Scientist: An arginine with other arginines clustered around it marks this site on the bacterial polar-differentiation response regulator DivK. An acidic patch and a proline-bearing loop lie nearby.

The target sequence is: MRILIAEDHPDNREMLTRRLERRGYEVRCAENGAEAVDMAKESLPDLILMDISMPVMSGIEATKMLRQTPDTSAVKIVALTAHAMESARRECMEAGCDDFATKPVDFAGLIALIEKHAPVANRNV

The starting minibinder, 66 residues long, is: SERSERILQRFLDIADYIMRQIIRLFGDRDTDEYLDEVDEIFIRMYEPLYRRLQRIDEEERRRRGR

Here is the predicted structure of the unmutated complex.
Amino acid sequence: MRILIAEDHPDNREMLTRRLERRGYEVRCAENGAEAVDMAKESLPDLILMDISMPVMSGIEATKMLRQTPDTSAVKIVALTAHAMESARRECMEAGCDDFATKPVDFAGLIALIEKHAPVANRNV
Amino acid sequence: SERSERILQRFLDIADYIMRQIIRLFGDRDTDEYLDEVDEIFIRMYEPLYRRLQRIDEEERRRRGR
């Protein structure tokens, strides 16, 4: 399963990459929302972990761009957000995210979300 | 508030840094169970910090409510 992580913080990128690779996922990283959009267009991942709070292009803006582009419009996007409140969840869903996870990351819970959206075992409409 | 958001982001940055150091220390060893325990520690620290900052922001807003 191919995962694209969009995260501007190098510590979180390295942490998530190492933990996901140990579970057998194939991981690529983008450092901002614009890079995430470009990389998804170049090579479509099975799922994107999108940090909503990235400073250059927010994950919200990147999500909207992916949904507007035909080649990437159906890609699974799980938002990473520091805000667990209803407003943050609503904002992510309005932009087109398929689900969300909160920071600090509960990695076991994140794996469950990834598998929920996996292309073979957990494909939902 | 902007100050509260910076404090919370600083906590997240520190937690990520610590987790990265732990992962680098263990290398290829299977440490997933231990890392899950560390996740829980950071989550338990973050929640009360977040709630306290929300209360401070609300108190400051009421005080300035002219």

Colleague: The structures are computed, and every effect on binding is a prediction drawn from the modelled interface, with nothing measured.

Scientist: In the binder's first helix, I23 rests against the target's M15, R18 and R19. What does I23->Y do?

Colleague: Predicted affinity falls. The mutant cannot be placed reliably, so its contacts are unknown. A tyrosine ring is probably too bulky for the space among those long side chains.

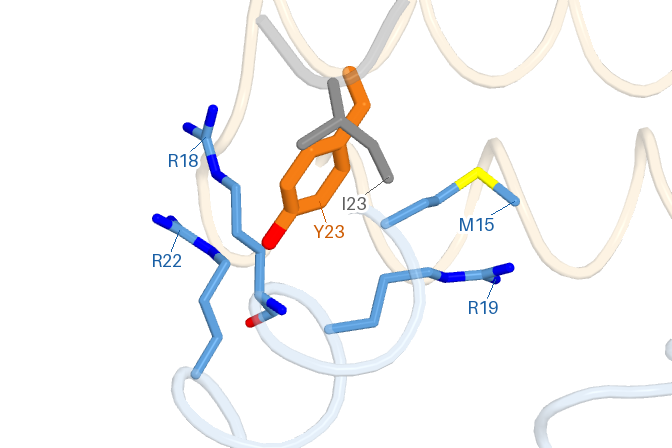
Binder I23->Y, with the old side chain gray, the new one orange, and target M15, R18, R19 and R22 blue. Each close-up shows one of several predicted models, with close polar atoms joined by dashes; the discussion ignores those that don't recur across predictions.

Scientist: In the second helix, binder D39 makes a salt bridge with target R19 and a hydrogen bond to the backbone of target F107, but lies near the target's negative D106. How does D39->A fare?

Colleague: Predicted affinity decreases, and the pose is uncertain. Alanine can make neither polar contact, which likely costs more than relief from the repulsion is worth.

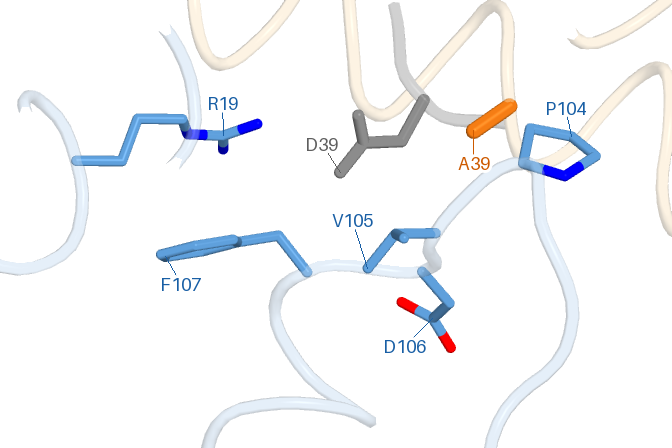
Binder D39->A beside target R19, D106 and F107.

Scientist: Binder I43 leans on the target's P104 and D106. What about I43->N?

Colleague: Predicted affinity falls steeply, with no dependable pose. Asparagine is similar in size but polar, so I infer that this loop needs a hydrophobic partner against its proline ring.

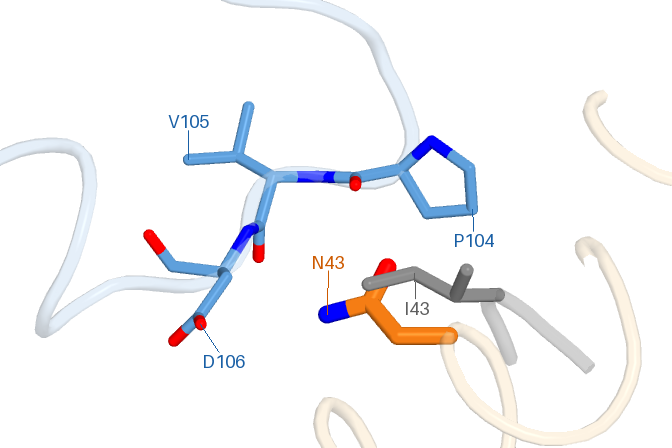
Binder I43->N against target P104, V105 and D106.

Scientist: Further along, binder Y50 only grazes target M85. Does Y50->Q matter?

Colleague: Predicted affinity is essentially unchanged, and the starting design remains the current lead. The glutamine just brushes target H83. Both side chains seem too peripheral to contribute much.

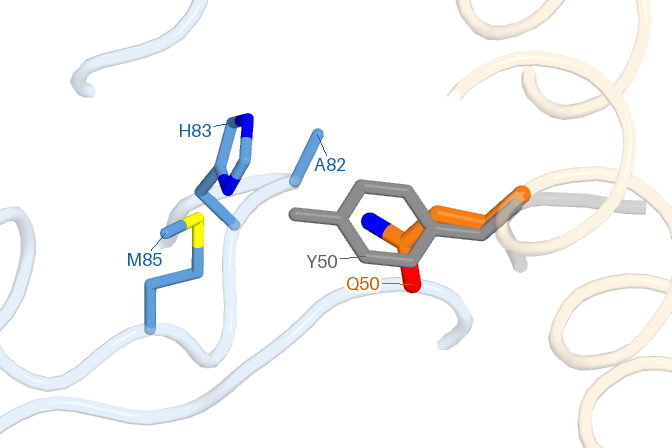
Binder Y50->Q near target A82, H83 and M85.

Scientist: Return to binder D39, with its links to target R19 and F107. What happens with D39->Y?

Colleague: There is a decrease in predicted affinity, and no trustworthy placement. Small alanine and large tyrosine both lose ground here, which points to the missing carboxylate as the shared cause.

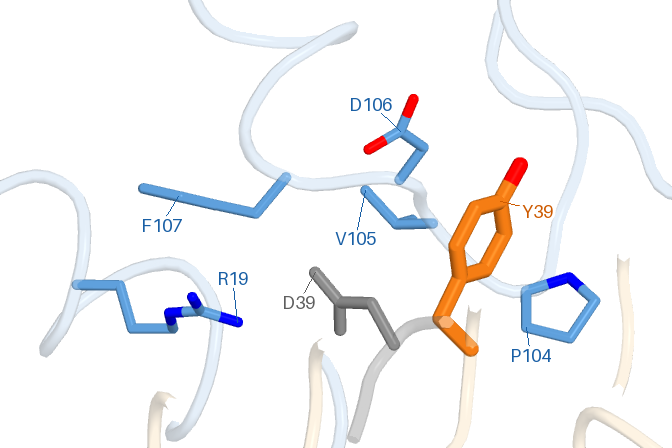
Binder D39->Y beside target R19, D106 and F107.

Scientist: Binder R20, in the first helix, lies against the target's D11 and E14 and forms salt bridges with both. And R20->E?

Colleague: Predicted affinity falls. The mutant's geometry is unresolved, but placing a carboxylate next to the target's acidic patch probably brings repulsion.

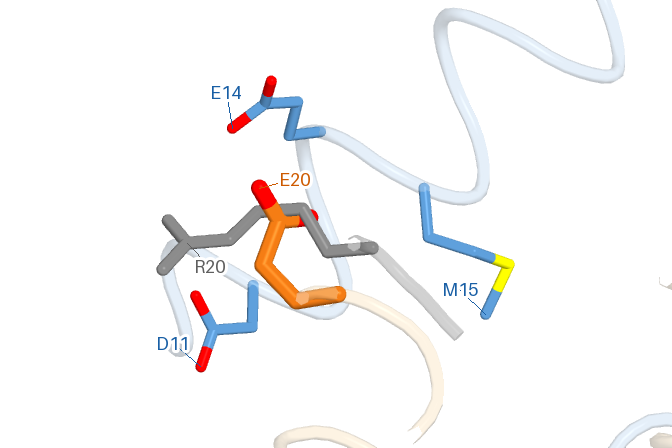
Binder R20->E facing target D11, E14 and M15.

Scientist: A turn later, binder R24 also pairs with target E14. What does R24->H give?

Colleague: Predicted affinity holds about level, so the substitution is not kept. Histidine touches E14 and hydrogen-bonds to it, apparently a fair exchange for the salt bridge.

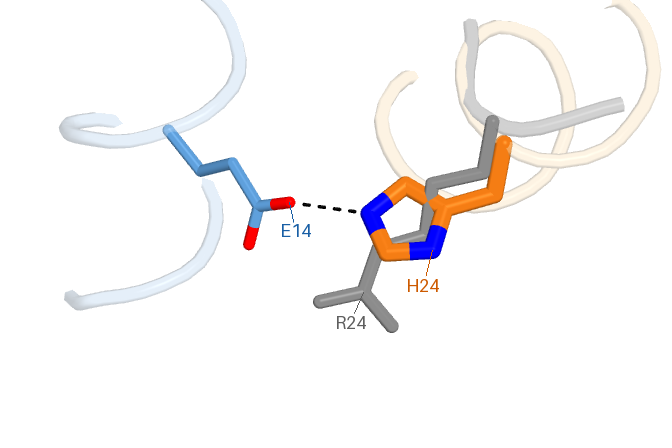
Binder R24->H next to target E14.

Scientist: Binder D16, also in the first helix, contacts the target's D11 and N12. How does D16->V come out?

Colleague: Against the starting design, predicted affinity decreases sharply. No reliable pose emerges, and the original contacts don't explain the loss.

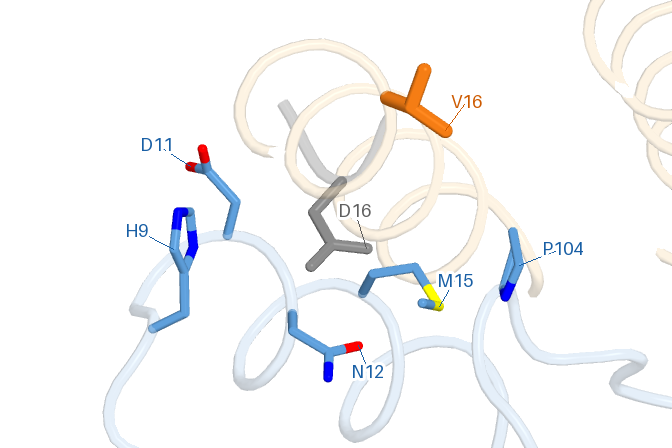
Binder D16->V, laid onto the earlier design's pose, near target H9, D11, N12 and M15.

Scientist: Take binder R20 again, bridged to target D11 and E14. What about R20->V?

Colleague: Predicted affinity rises, and this mutant becomes the current lead. Valine still touches D11 and E14 and adds target M15, although binder D28 loses its backbone hydrogen bond to target R22. The salt bridges thus appear dispensable. A compact hydrophobe probably gains by reaching the methionine, without the repulsion that glutamate brings.

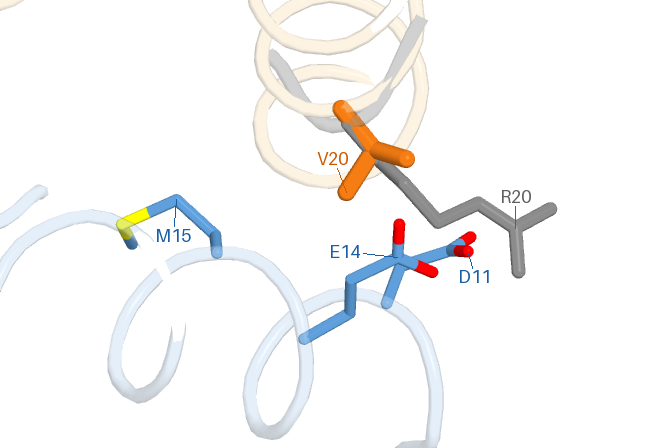
Binder R20->V facing target D11, E14 and M15.

Scientist: In the loop between the binder's helices, R29 hydrogen-bonds through its backbone to target R22. With V20 in place, what does R29->M do?

Colleague: Predicted affinity hardly moves, and R29 stays. Methionine makes the same bond, as one might expect of a contact that uses only the main chain.

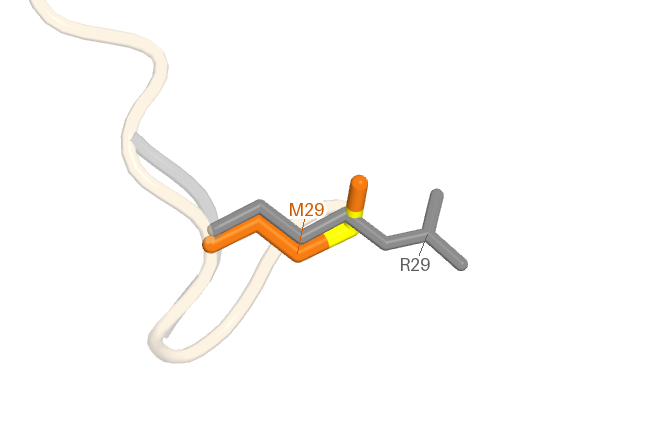
Binder R29->M, with no target residue near enough to draw.

Scientist: Binder Y46, in the second helix, covers target P104 and hydrogen-bonds to the backbone of target A82. What follows from Y46->I?

Colleague: A large fall in predicted affinity, with the binder's position left in doubt. Isoleucine is hydrophobic but lacks the flat ring, the reach and the hydroxyl, any of which may matter here.

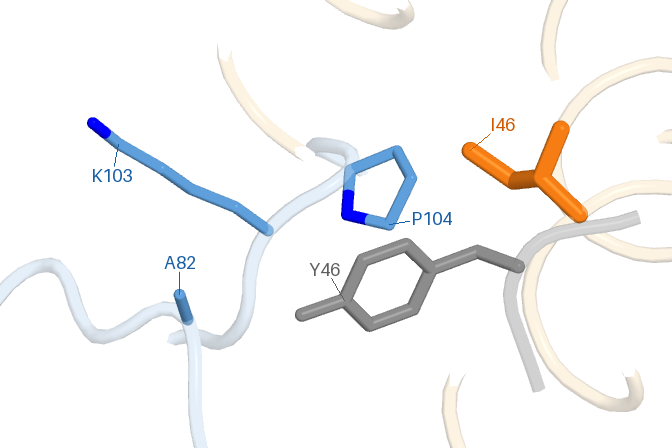
Binder Y46->I, laid onto the earlier design's pose, near target A82, K103 and P104.

Scientist: Binder E5, early in the first helix, has no lasting contact with the target. And E5->R?

Colleague: Predicted affinity decreases greatly, and the mutant has no settled pose. The contacts offer no explanation. Reversing the charge might disturb the binder's own helix or its attraction to an arginine-rich site, but that is conjecture.

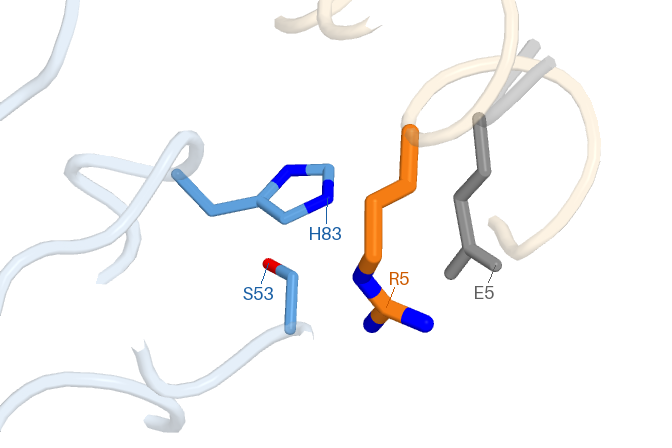
Binder E5->R with target S53 and H83.

Scientist: In the current lead, binder D16 still touches target D11 and N12. What does D16->V do on this background?

Colleague: Predicted affinity increases, so the current lead now carries V16 and V20. The new valine keeps both contacts and reaches target M15, while binder Y17 loses touch with target D11.

The only difference from the earlier D16->V mutant is position 20, one helical turn away. Perhaps D16 helps hold or balance R20, and once that arginine is gone, a nonpolar residue suits the spot better than an acid beside the target's D11.

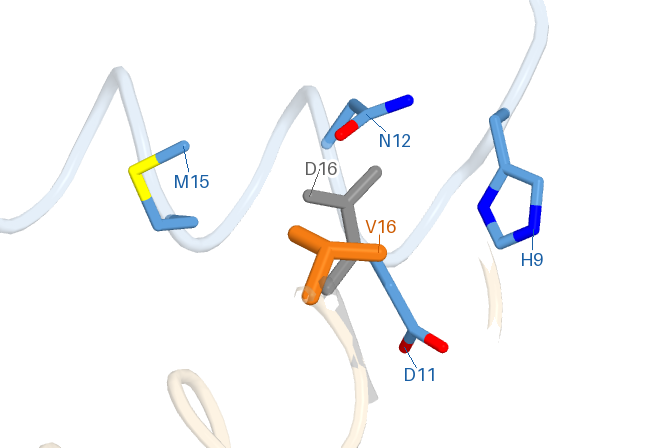
Binder D16->V near target H9, D11, N12 and M15.

Scientist: Binder D32, early in the second helix, forms salt bridges with target R22 and R23. How about D32->L?

Colleague: Predicted affinity stays much the same, and D32 is retained. Leucine lies against R23. Elsewhere, binder M19 gains contact with target R19 and binder G27 a backbone hydrogen bond to R22, while binder F42 leaves target P104. The gains may offset the losses.

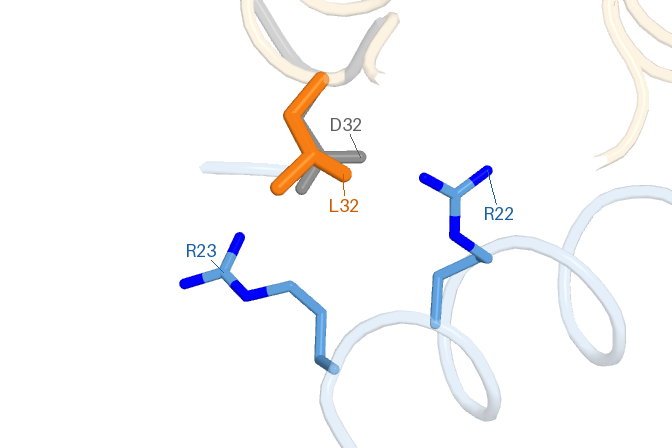
Binder D32->L beside target R22 and R23.

Scientist: Binder L35 sits against target R19. What is the effect of L35->D?

Colleague: Predicted affinity falls a long way, and no convincing pose remains. An acid might seem a natural partner for arginine, but leucine probably covers the hydrocarbon part of that side chain, where burying a charge would be costly.

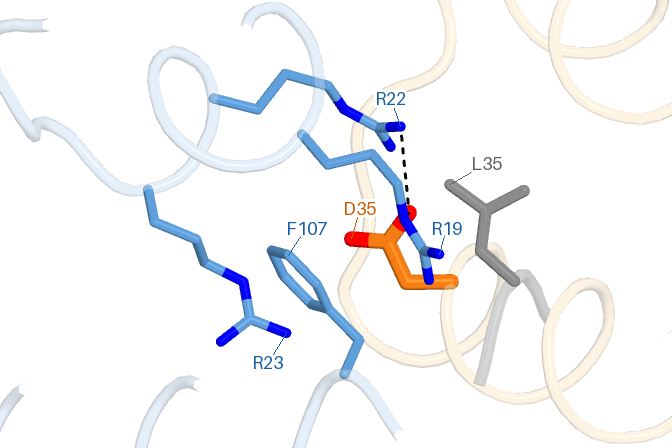
Binder L35->D among target R19, R22, R23 and F107.

Scientist: In the current lead, binder Y46 touches target P104 and hydrogen-bonds to the target's H83 as well as its A82 backbone. What about Y46->N?

Colleague: The decrease in predicted affinity is large. Asparagine still touches P104 but makes neither hydrogen bond. Binder Y50 gains contact with target A84, and binder D13 loses its hydrogen bond to target H9. Taken with isoleucine, this suggests that neither greasiness nor polarity alone replaces a long ring tipped with a hydroxyl.

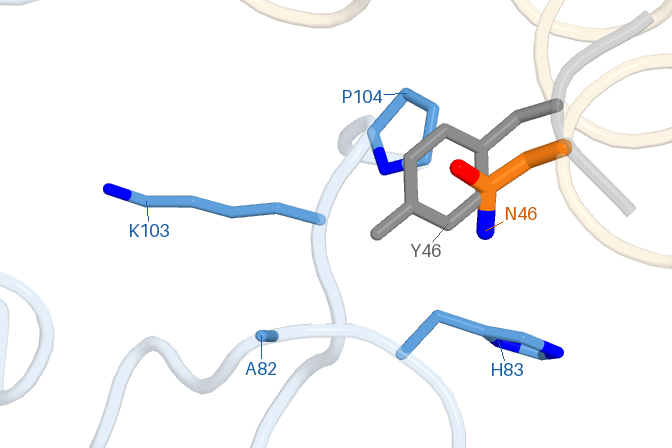
Binder Y46->N near target A82, H83, K103 and P104.

Scientist: In the binder's loop, D30 makes a salt bridge with target R22. What does D30->V bring?

Colleague: Predicted affinity rises, and the substitution is carried forward. R22 now hydrogen-bonds to the backbones of binder V30 and G27. Binder M19 also gains packing with target R19, and binder D32 with target R23. In exchange, the binder's D13 loses its hydrogen bond to target H9, its I23 leaves target M15, and its F42 leaves target P104. Valine may let the loop settle differently around R22, though with so many shifts the cause is uncertain.

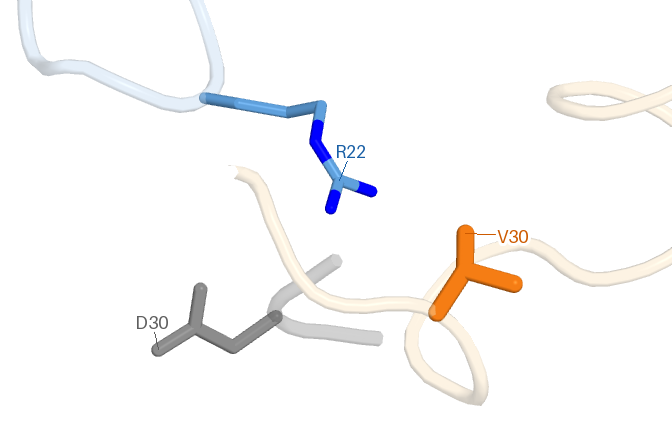
Binder D30->V beside target R22, with the old binder laid onto the new pose.

Scientist: Which design comes out best overall?

Colleague: The one combining R20->V, D16->V and D30->V. Its predicted affinity is far above that of the start, and its interface is modelled with confidence.

Its sequence is: SERSERILQRFLDIAVYIMVQIIRLFGDRVTDEYLDEVDEIFIRMYEPLYRRLQRIDEEERRRRGR

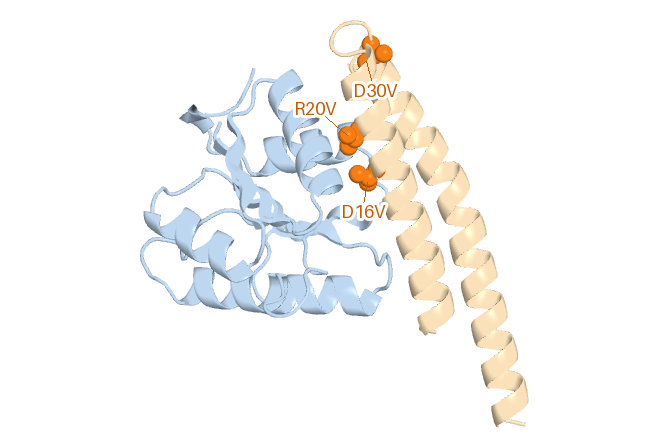
The whole final complex, with the target pale blue, the binder pale orange, and side chains that differ from the start as orange spheres.

Scientist: So what does this target want from a binder?

Colleague: Near the target's D11, E14 and M15, the predictions favor compact nonpolar side chains at binder positions 16 and 20, with valine at 16 helping only once 20 is valine too. Around the target's arginines, they favor aliphatic packing from binder I23 and L35, a carboxylate at 39, and valine at 30 in a loop that offers its backbone to target R22. Binder D32 and D36 add salt bridges, though the first is replaceable and the second untested. At target P104, they favor the binder's hydrophobic I43 and its Y46, which also reaches the backbone of target A82.

Binder positions 24, 29 and 50 tolerate the substitutions tried. The predictions argue against acids at 20 or 35, a bulky ring at 23, a polar residue at 43, arginine at 5, and giving up D39 or Y46.